# Fitting a nanobody to ribosomal protein bL21

A lone tryptophan, with an arginine nearby on either side, sat on one strand of the binding site. The target was large ribosomal subunit protein bL21 from unclassified Candidatus Omnitrophota, and the binder was a nanobody of 117 residues. All structures and binding changes described here were computed by a predictive model, and none was measured at the bench.

Target sequence: MSGYAIVEAGGRQWRVEPGTQLRVNRLDAAVGSRHVIDRVLLAGDGTTVQVGQPYLPGAKVLCEVLEQTKGPKVITYKFRRRENYRKTVGHRQQLTKLLVKDIQI

Starting nanobody: QVQLVESGGGLVQPGGSLRLSCAASRSVSDIFFMGWYRQAPGKERESVASHVKGYGEKYADSVKGRFTISRDNAKNTVYLQMNSLKPEDTAVYYCTTLLSDSPLMSWGQGTQVTVSS

Residues were numbered sequentially along each chain, not by an antibody scheme. The target's tryptophan, Trp14, shared its strand with Arg12, Gln13 and Arg15, and the nanobody's third binding loop, CDR3, ran alongside, pairing backbone to backbone. CDR1 covered target Tyr4, Ile6 and Leu42, while CDR2 reached the stretch from target Gly46 to Val51. Each round made one replacement in the incumbent, the best design up to that point.

## Round 1: serine 50 to arginine

Changing serine 50 to arginine in CDR2 was predicted to be very harmful. The serine had only grazed target Val51, and with arginine the nanobody could not be placed with confidence. A long, charged side chain probably had little room beside that nonpolar residue. The incumbent stayed.

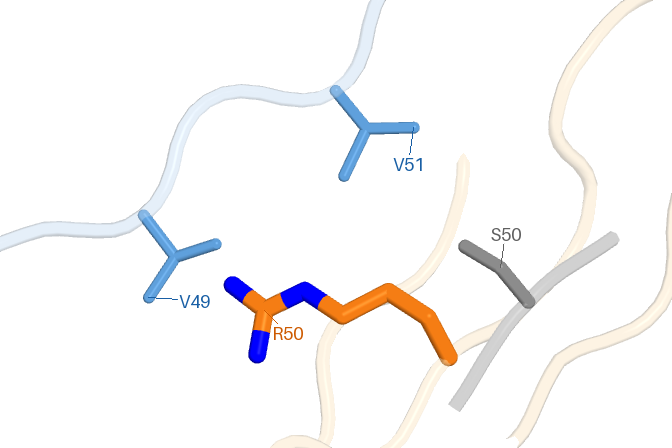
Serine 50 to arginine, with the old side chain in gray, the new one in orange and target Val49 and Val51 in blue. In every panel, a dashed line is a polar contact in that particular model; the text goes by what most predictions agree on, which may be fewer bonds.

## Round 2: phenylalanine 33 to leucine

Phenylalanine 33 to leucine, in CDR1, was predicted to be harmless but brought no gain, so it was not kept. The ring had rested against target Ile6 and Leu42, which leucine only brushed. This position apparently tolerated a smaller hydrophobic group and looser packing.

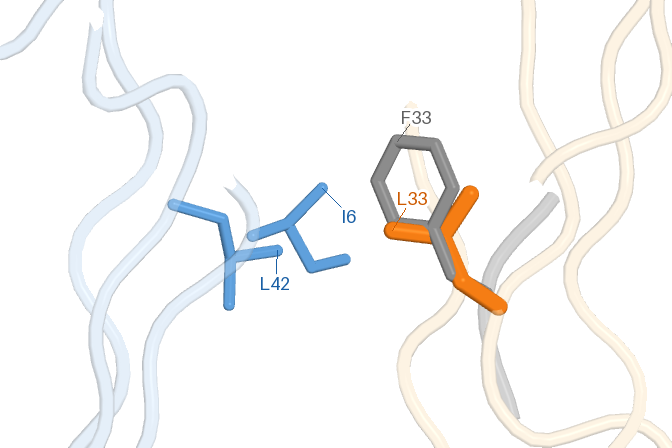
Phenylalanine 33 to leucine, beside target Ile6 and Leu42.

## Round 3: serine 50 to lysine

With serine 50 changed to lysine, the design underperformed badly in silico and was dropped. The light contact with target Val51 gave way to an uncertain binding arrangement. Lysine and arginine are both long and positive, so these rounds could not separate the cost of size from that of charge.

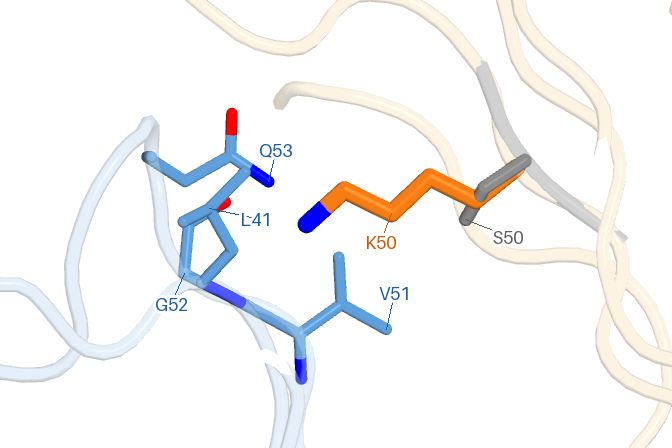
Serine 50 to lysine, with the variant overlaid on the earlier pose near target Leu41, Val51, Gly52 and Gln53.

## Round 4: phenylalanine 32 to valine

The CDR1 replacement of phenylalanine 32 to valine was predicted to do great harm, and the incumbent stood. Phenylalanine had packed against target Tyr4, whereas the variant yielded no dependable complex. Valine, short and branched close to the backbone, probably could not cover the same surface.

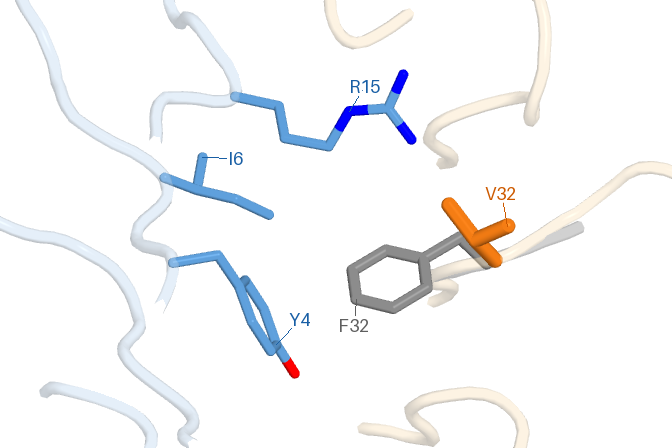
Phenylalanine 32 to valine, with target Tyr4, Ile6 and Arg15.

## Round 5: proline 103 to tryptophan

Proline 103 to tryptophan, in CDR3, underperformed by a wide margin in silico and was discarded. The proline's backbone had been hydrogen-bonded to that of target Arg15. The variant's placement was too uncertain to interpret, though the bulky, rigid indole may have crowded the paired chains.

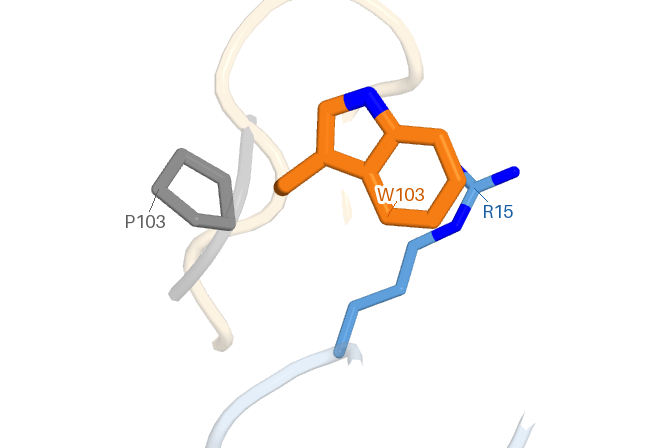
Proline 103 to tryptophan, with the variant superimposed on the earlier pose beside target Arg15.

## Round 6: leucine 98 to tyrosine

Changing leucine 98 to tyrosine in CDR3 was predicted to be harmful, so leucine remained. It had lain against target Ile6 and Arg15, and no reliable arrangement emerged with tyrosine. A compact aliphatic group may have fitted that space better than a longer ring with a polar tip.

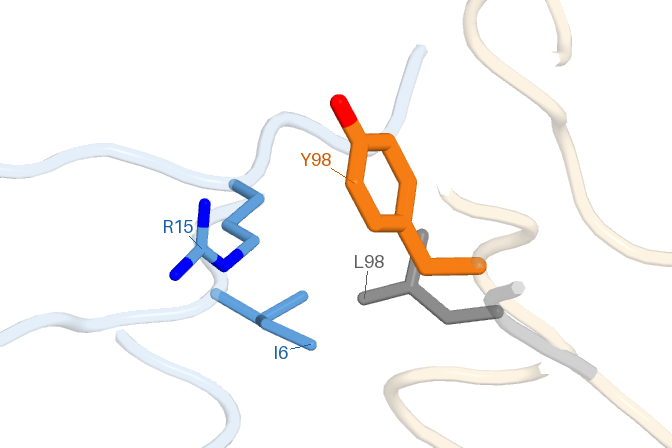
Leucine 98 to tyrosine, next to target Ile6 and Arg15.

## Round 7: proline 103 to glutamine

Proline 103 to glutamine outperformed the incumbent in silico and was carried forward. Glutamine preserved the backbone hydrogen bond with target Arg15 and added packing against target Trp14. Its slender, flexible side chain could plausibly lie along that ring without disturbing the paired backbones, something the much bulkier tryptophan may have been unable to do.

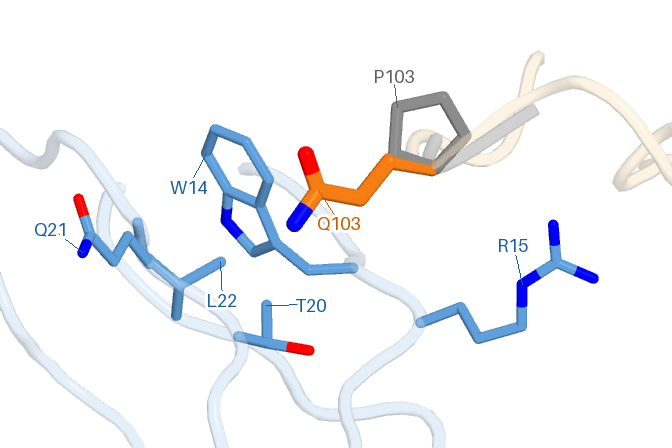
Proline 103 to glutamine, among target Trp14, Arg15, Thr20, Gln21 and Leu22.

## Round 8: tyrosine 55 to asparagine

In CDR2, tyrosine 55 to asparagine was predicted to be helpful, and it joined Gln103 in the incumbent. Tyrosine had spread across target Gly46, Thr47, Thr48 and Val49, hydrogen-bonding to the Gly46 backbone. Asparagine bonded to the Thr47 backbone instead and packed only against Val49. Although it touched less of the target, a short amide may have suited the loop's backbone better.

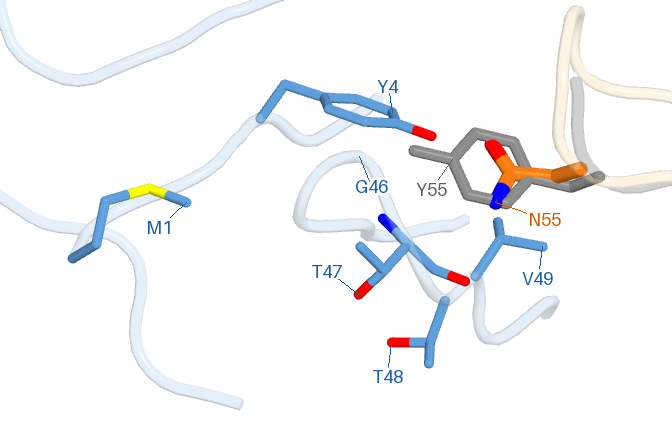
Tyrosine 55 to asparagine, beside the target stretch from Gly46 to Val49.

## Round 9: phenylalanine 32 to leucine

Phenylalanine 32 to leucine underperformed severely in silico and was set aside. In the incumbent, phenylalanine now touched target Arg15 as well as Tyr4, and leucine did likewise, so the contacts did not explain the loss. A flat aromatic face may have mattered more than hydrophobicity alone.

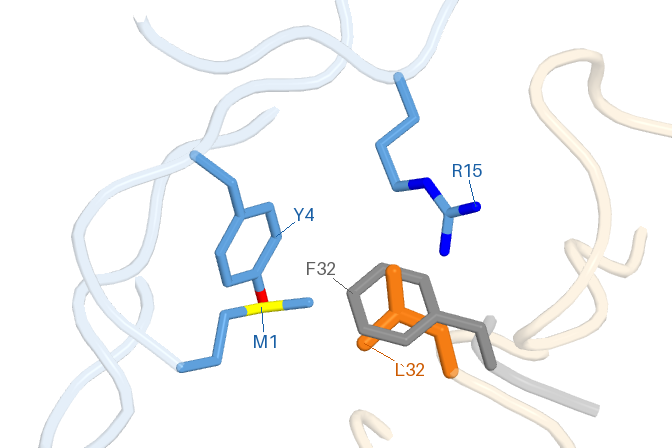
Phenylalanine 32 to leucine, with target Met1, Tyr4 and Arg15.

## Round 10: phenylalanine 32 to glutamate

Changing phenylalanine 32 to glutamate was predicted to be very harmful, leaving the incumbent in place. Packing against target Tyr4 and Arg15 dwindled to a glancing touch. An acid near an arginine might have formed a salt bridge, but none appeared to make up for the missing ring.

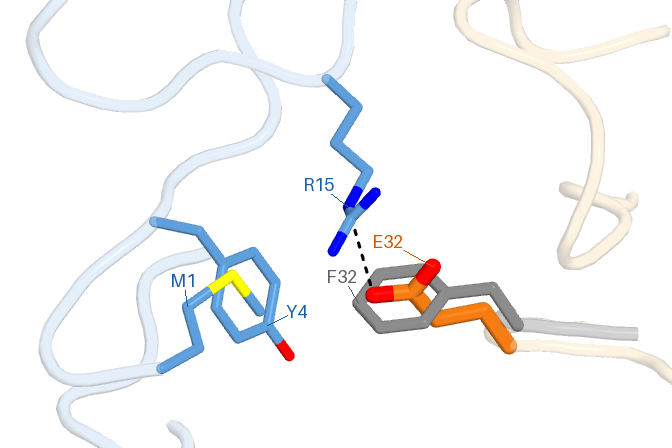
Phenylalanine 32 to glutamate, near target Met1, Tyr4 and Arg15.

## Round 11: phenylalanine 32 to tryptophan

With phenylalanine 32 changed to tryptophan, the design outperformed the incumbent in silico and took its place. The indole retained target Tyr4 and Arg15 and also reached Ile6. A broad aromatic surface can meet another ring, an arginine and an aliphatic group at once, which probably helped here. Elsewhere, binder Ser47 gained a backbone hydrogen bond to target Gln53, and binder Val52 settled against target Tyr4, so some benefit may have come from a wider adjustment.

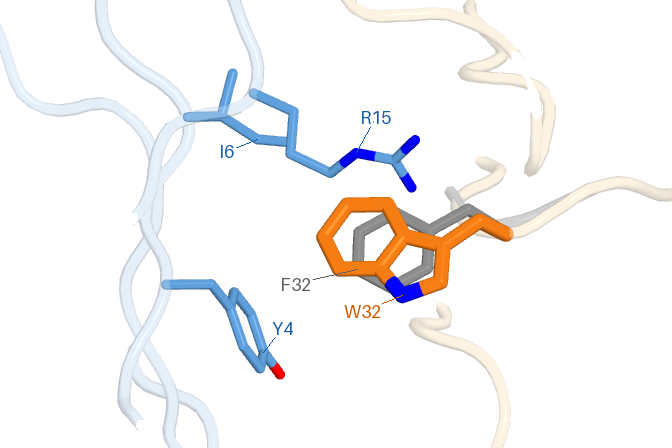
Phenylalanine 32 to tryptophan, with target Tyr4, Ile6 and Arg15.

## Round 12: methionine 105 to leucine

Methionine 105 to leucine, in CDR3, was predicted to be harmful and was not adopted. Both residues packed against target Ile6 and Gln13 and paired with the Gln13 backbone. However, binder Leu98 lost its contact with target Ile6, while binder Asn55 gained one with target Gly46. The branched leucine may have disturbed neighboring packing that the more pliable methionine allowed.

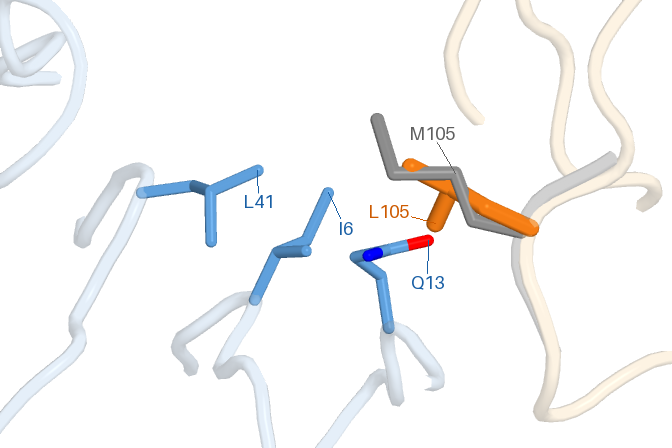
Methionine 105 to leucine, beside target Ile6, Gln13 and Leu41.

## Round 13: tryptophan 32 to tyrosine

Tryptophan 32 to tyrosine underperformed heavily in silico, so tryptophan stayed. Tyrosine still touched target Tyr4 and Arg15 and even hydrogen-bonded to Tyr4, but it no longer reached Ile6. Binder Val52 also lost its packing against target Tyr4 and Leu42. The new polar contacts, including a salt bridge between binder Arg45 and target Glu8, apparently could not repay the lost nonpolar packing.

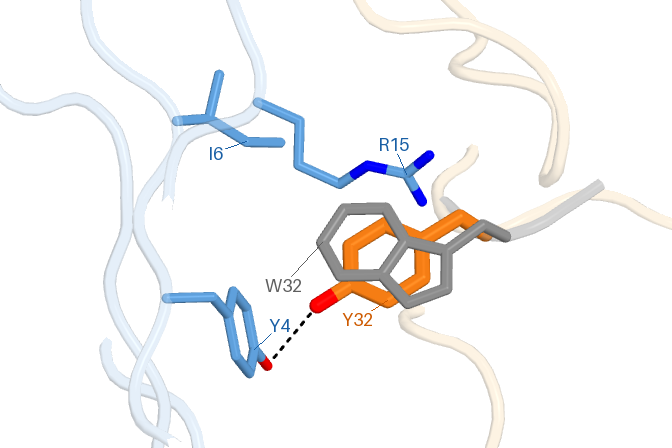
Tryptophan 32 to tyrosine, with target Tyr4, Ile6 and Arg15.

## Round 14: serine 29 to aspartate

Serine 29 to aspartate, in CDR1, came out about level with the incumbent in silico and was not retained. Neither residue made a consistent contact with the target, which probably explained why the added charge mattered so little.

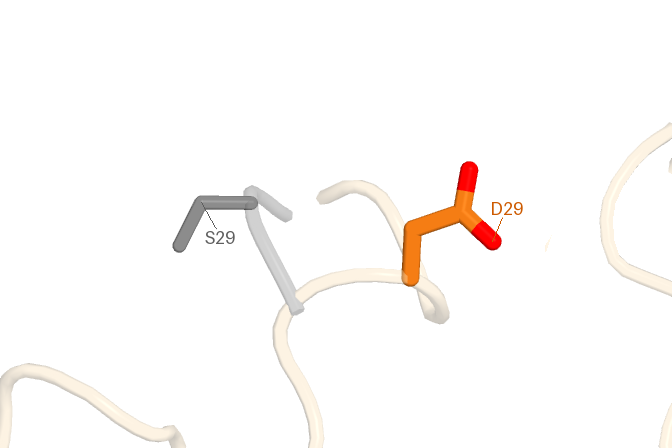
Serine 29 to aspartate, with the earlier binder overlaid on the new pose and no target residue near enough to draw.

## Round 15: asparagine 55 to aspartate

Changing asparagine 55 to aspartate was predicted to be very harmful, and the amide was kept. By this stage, asparagine's only steady contact was with target Val49. Aspartate, despite its similar shape, left the complex poorly defined. Unlike tyrosine and asparagine, its side chain is charged and cannot donate a hydrogen bond, which may have been costly near the target loop's backbone carbonyls.

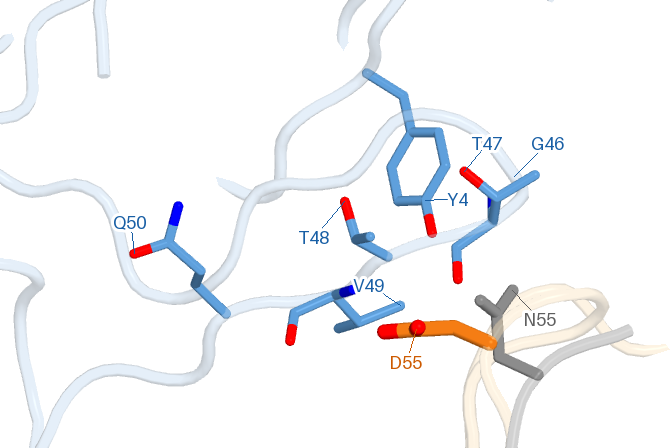
Asparagine 55 to aspartate, with the variant placed on the earlier pose near target Tyr4 and Gly46 through Gln50.

## Round 16: leucine 98 to arginine

Leucine 98 to arginine greatly underperformed the incumbent in silico and was dropped. Leucine had nestled against target Ile6 and Arg15, but the variant could not be positioned reliably. Arginine probably brought excess bulk, as tyrosine may have done, along with a positive charge beside the target's own.

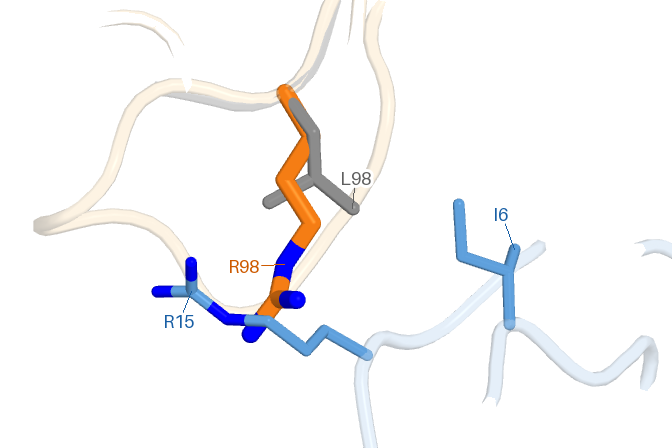
Leucine 98 to arginine, with the variant overlaid on the earlier pose beside target Ile6 and Arg15.

## Round 17: leucine 104 to tyrosine

In CDR3, leucine 104 to tyrosine was predicted to be harmless, though it did not displace the incumbent. Tyrosine kept leucine's packing against target Arg12 and Trp14 and added a hydrogen bond to Arg12. That bond may have been worth little because both partners could otherwise bond to water.

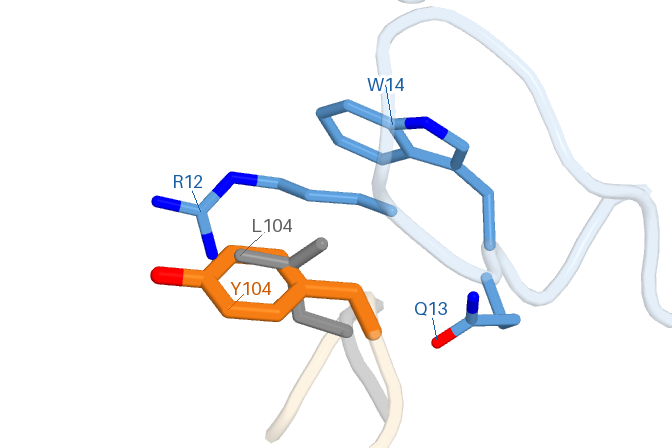
Leucine 104 to tyrosine, alongside target Arg12, Gln13 and Trp14.

## The final design

The best design was the one from round 11. It combined proline 103 to glutamine, tyrosine 55 to asparagine and phenylalanine 32 to tryptophan, and it far outperformed the starting nanobody in silico, with a confidently predicted interface.

Final nanobody: QVQLVESGGGLVQPGGSLRLSCAASRSVSDIWFMGWYRQAPGKERESVASHVKGNGEKYADSVKGRFTISRDNAKNTVYLQMNSLKPEDTAVYYCTTLLSDSQLMSWGQGTQVTVSS

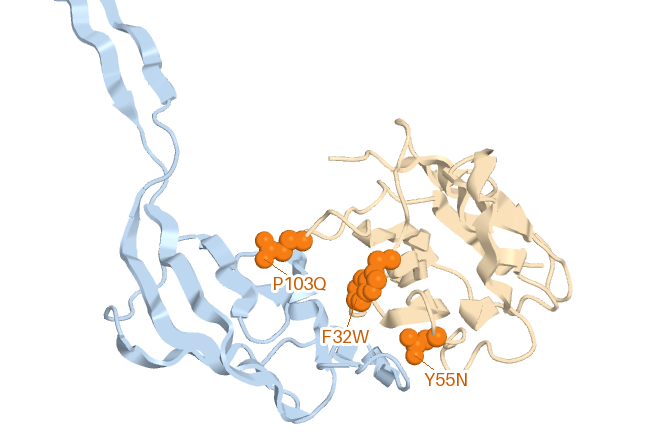
The whole final complex, with the target in pale blue, the binder in pale orange and the side chains that differ from the start as orange spheres.

## What this target wanted from a binder

The predictions favored close nonpolar packing over target Tyr4, Ile6 and Leu42. At binder position 32 they preferred tryptophan, whose broad ring spanned target Tyr4, Ile6 and Arg15. Binder Phe33, Val52, Leu98 and Met105 completed this cover, with a compact aliphatic side chain favored at 98 and a flexible, unbranched one at 105.

Along the target's Trp14 strand, the modelled interface used backbone pairing, from binder Gln103 to target Arg15 and from binder Met105 to target Gln13. Glutamine was preferred at 103, where it also touched target Trp14 and Leu22 and bonded to the Gln21 backbone. Binder Ser100, Ser102 and Trp107 added hydrogen bonds to the Trp14 strand, though their importance went untested. Beside target Val49, the predictions favored a small, neutral amide at binder position 55.

They tolerated leucine at binder position 33, aspartate at 29 and tyrosine at 104, without rewarding them. They argued against long positive side chains at 50, tyrosine or arginine at 98, tryptophan at 103, aspartate at 55, leucine at 105, and every smaller alternative to tryptophan tried at 32.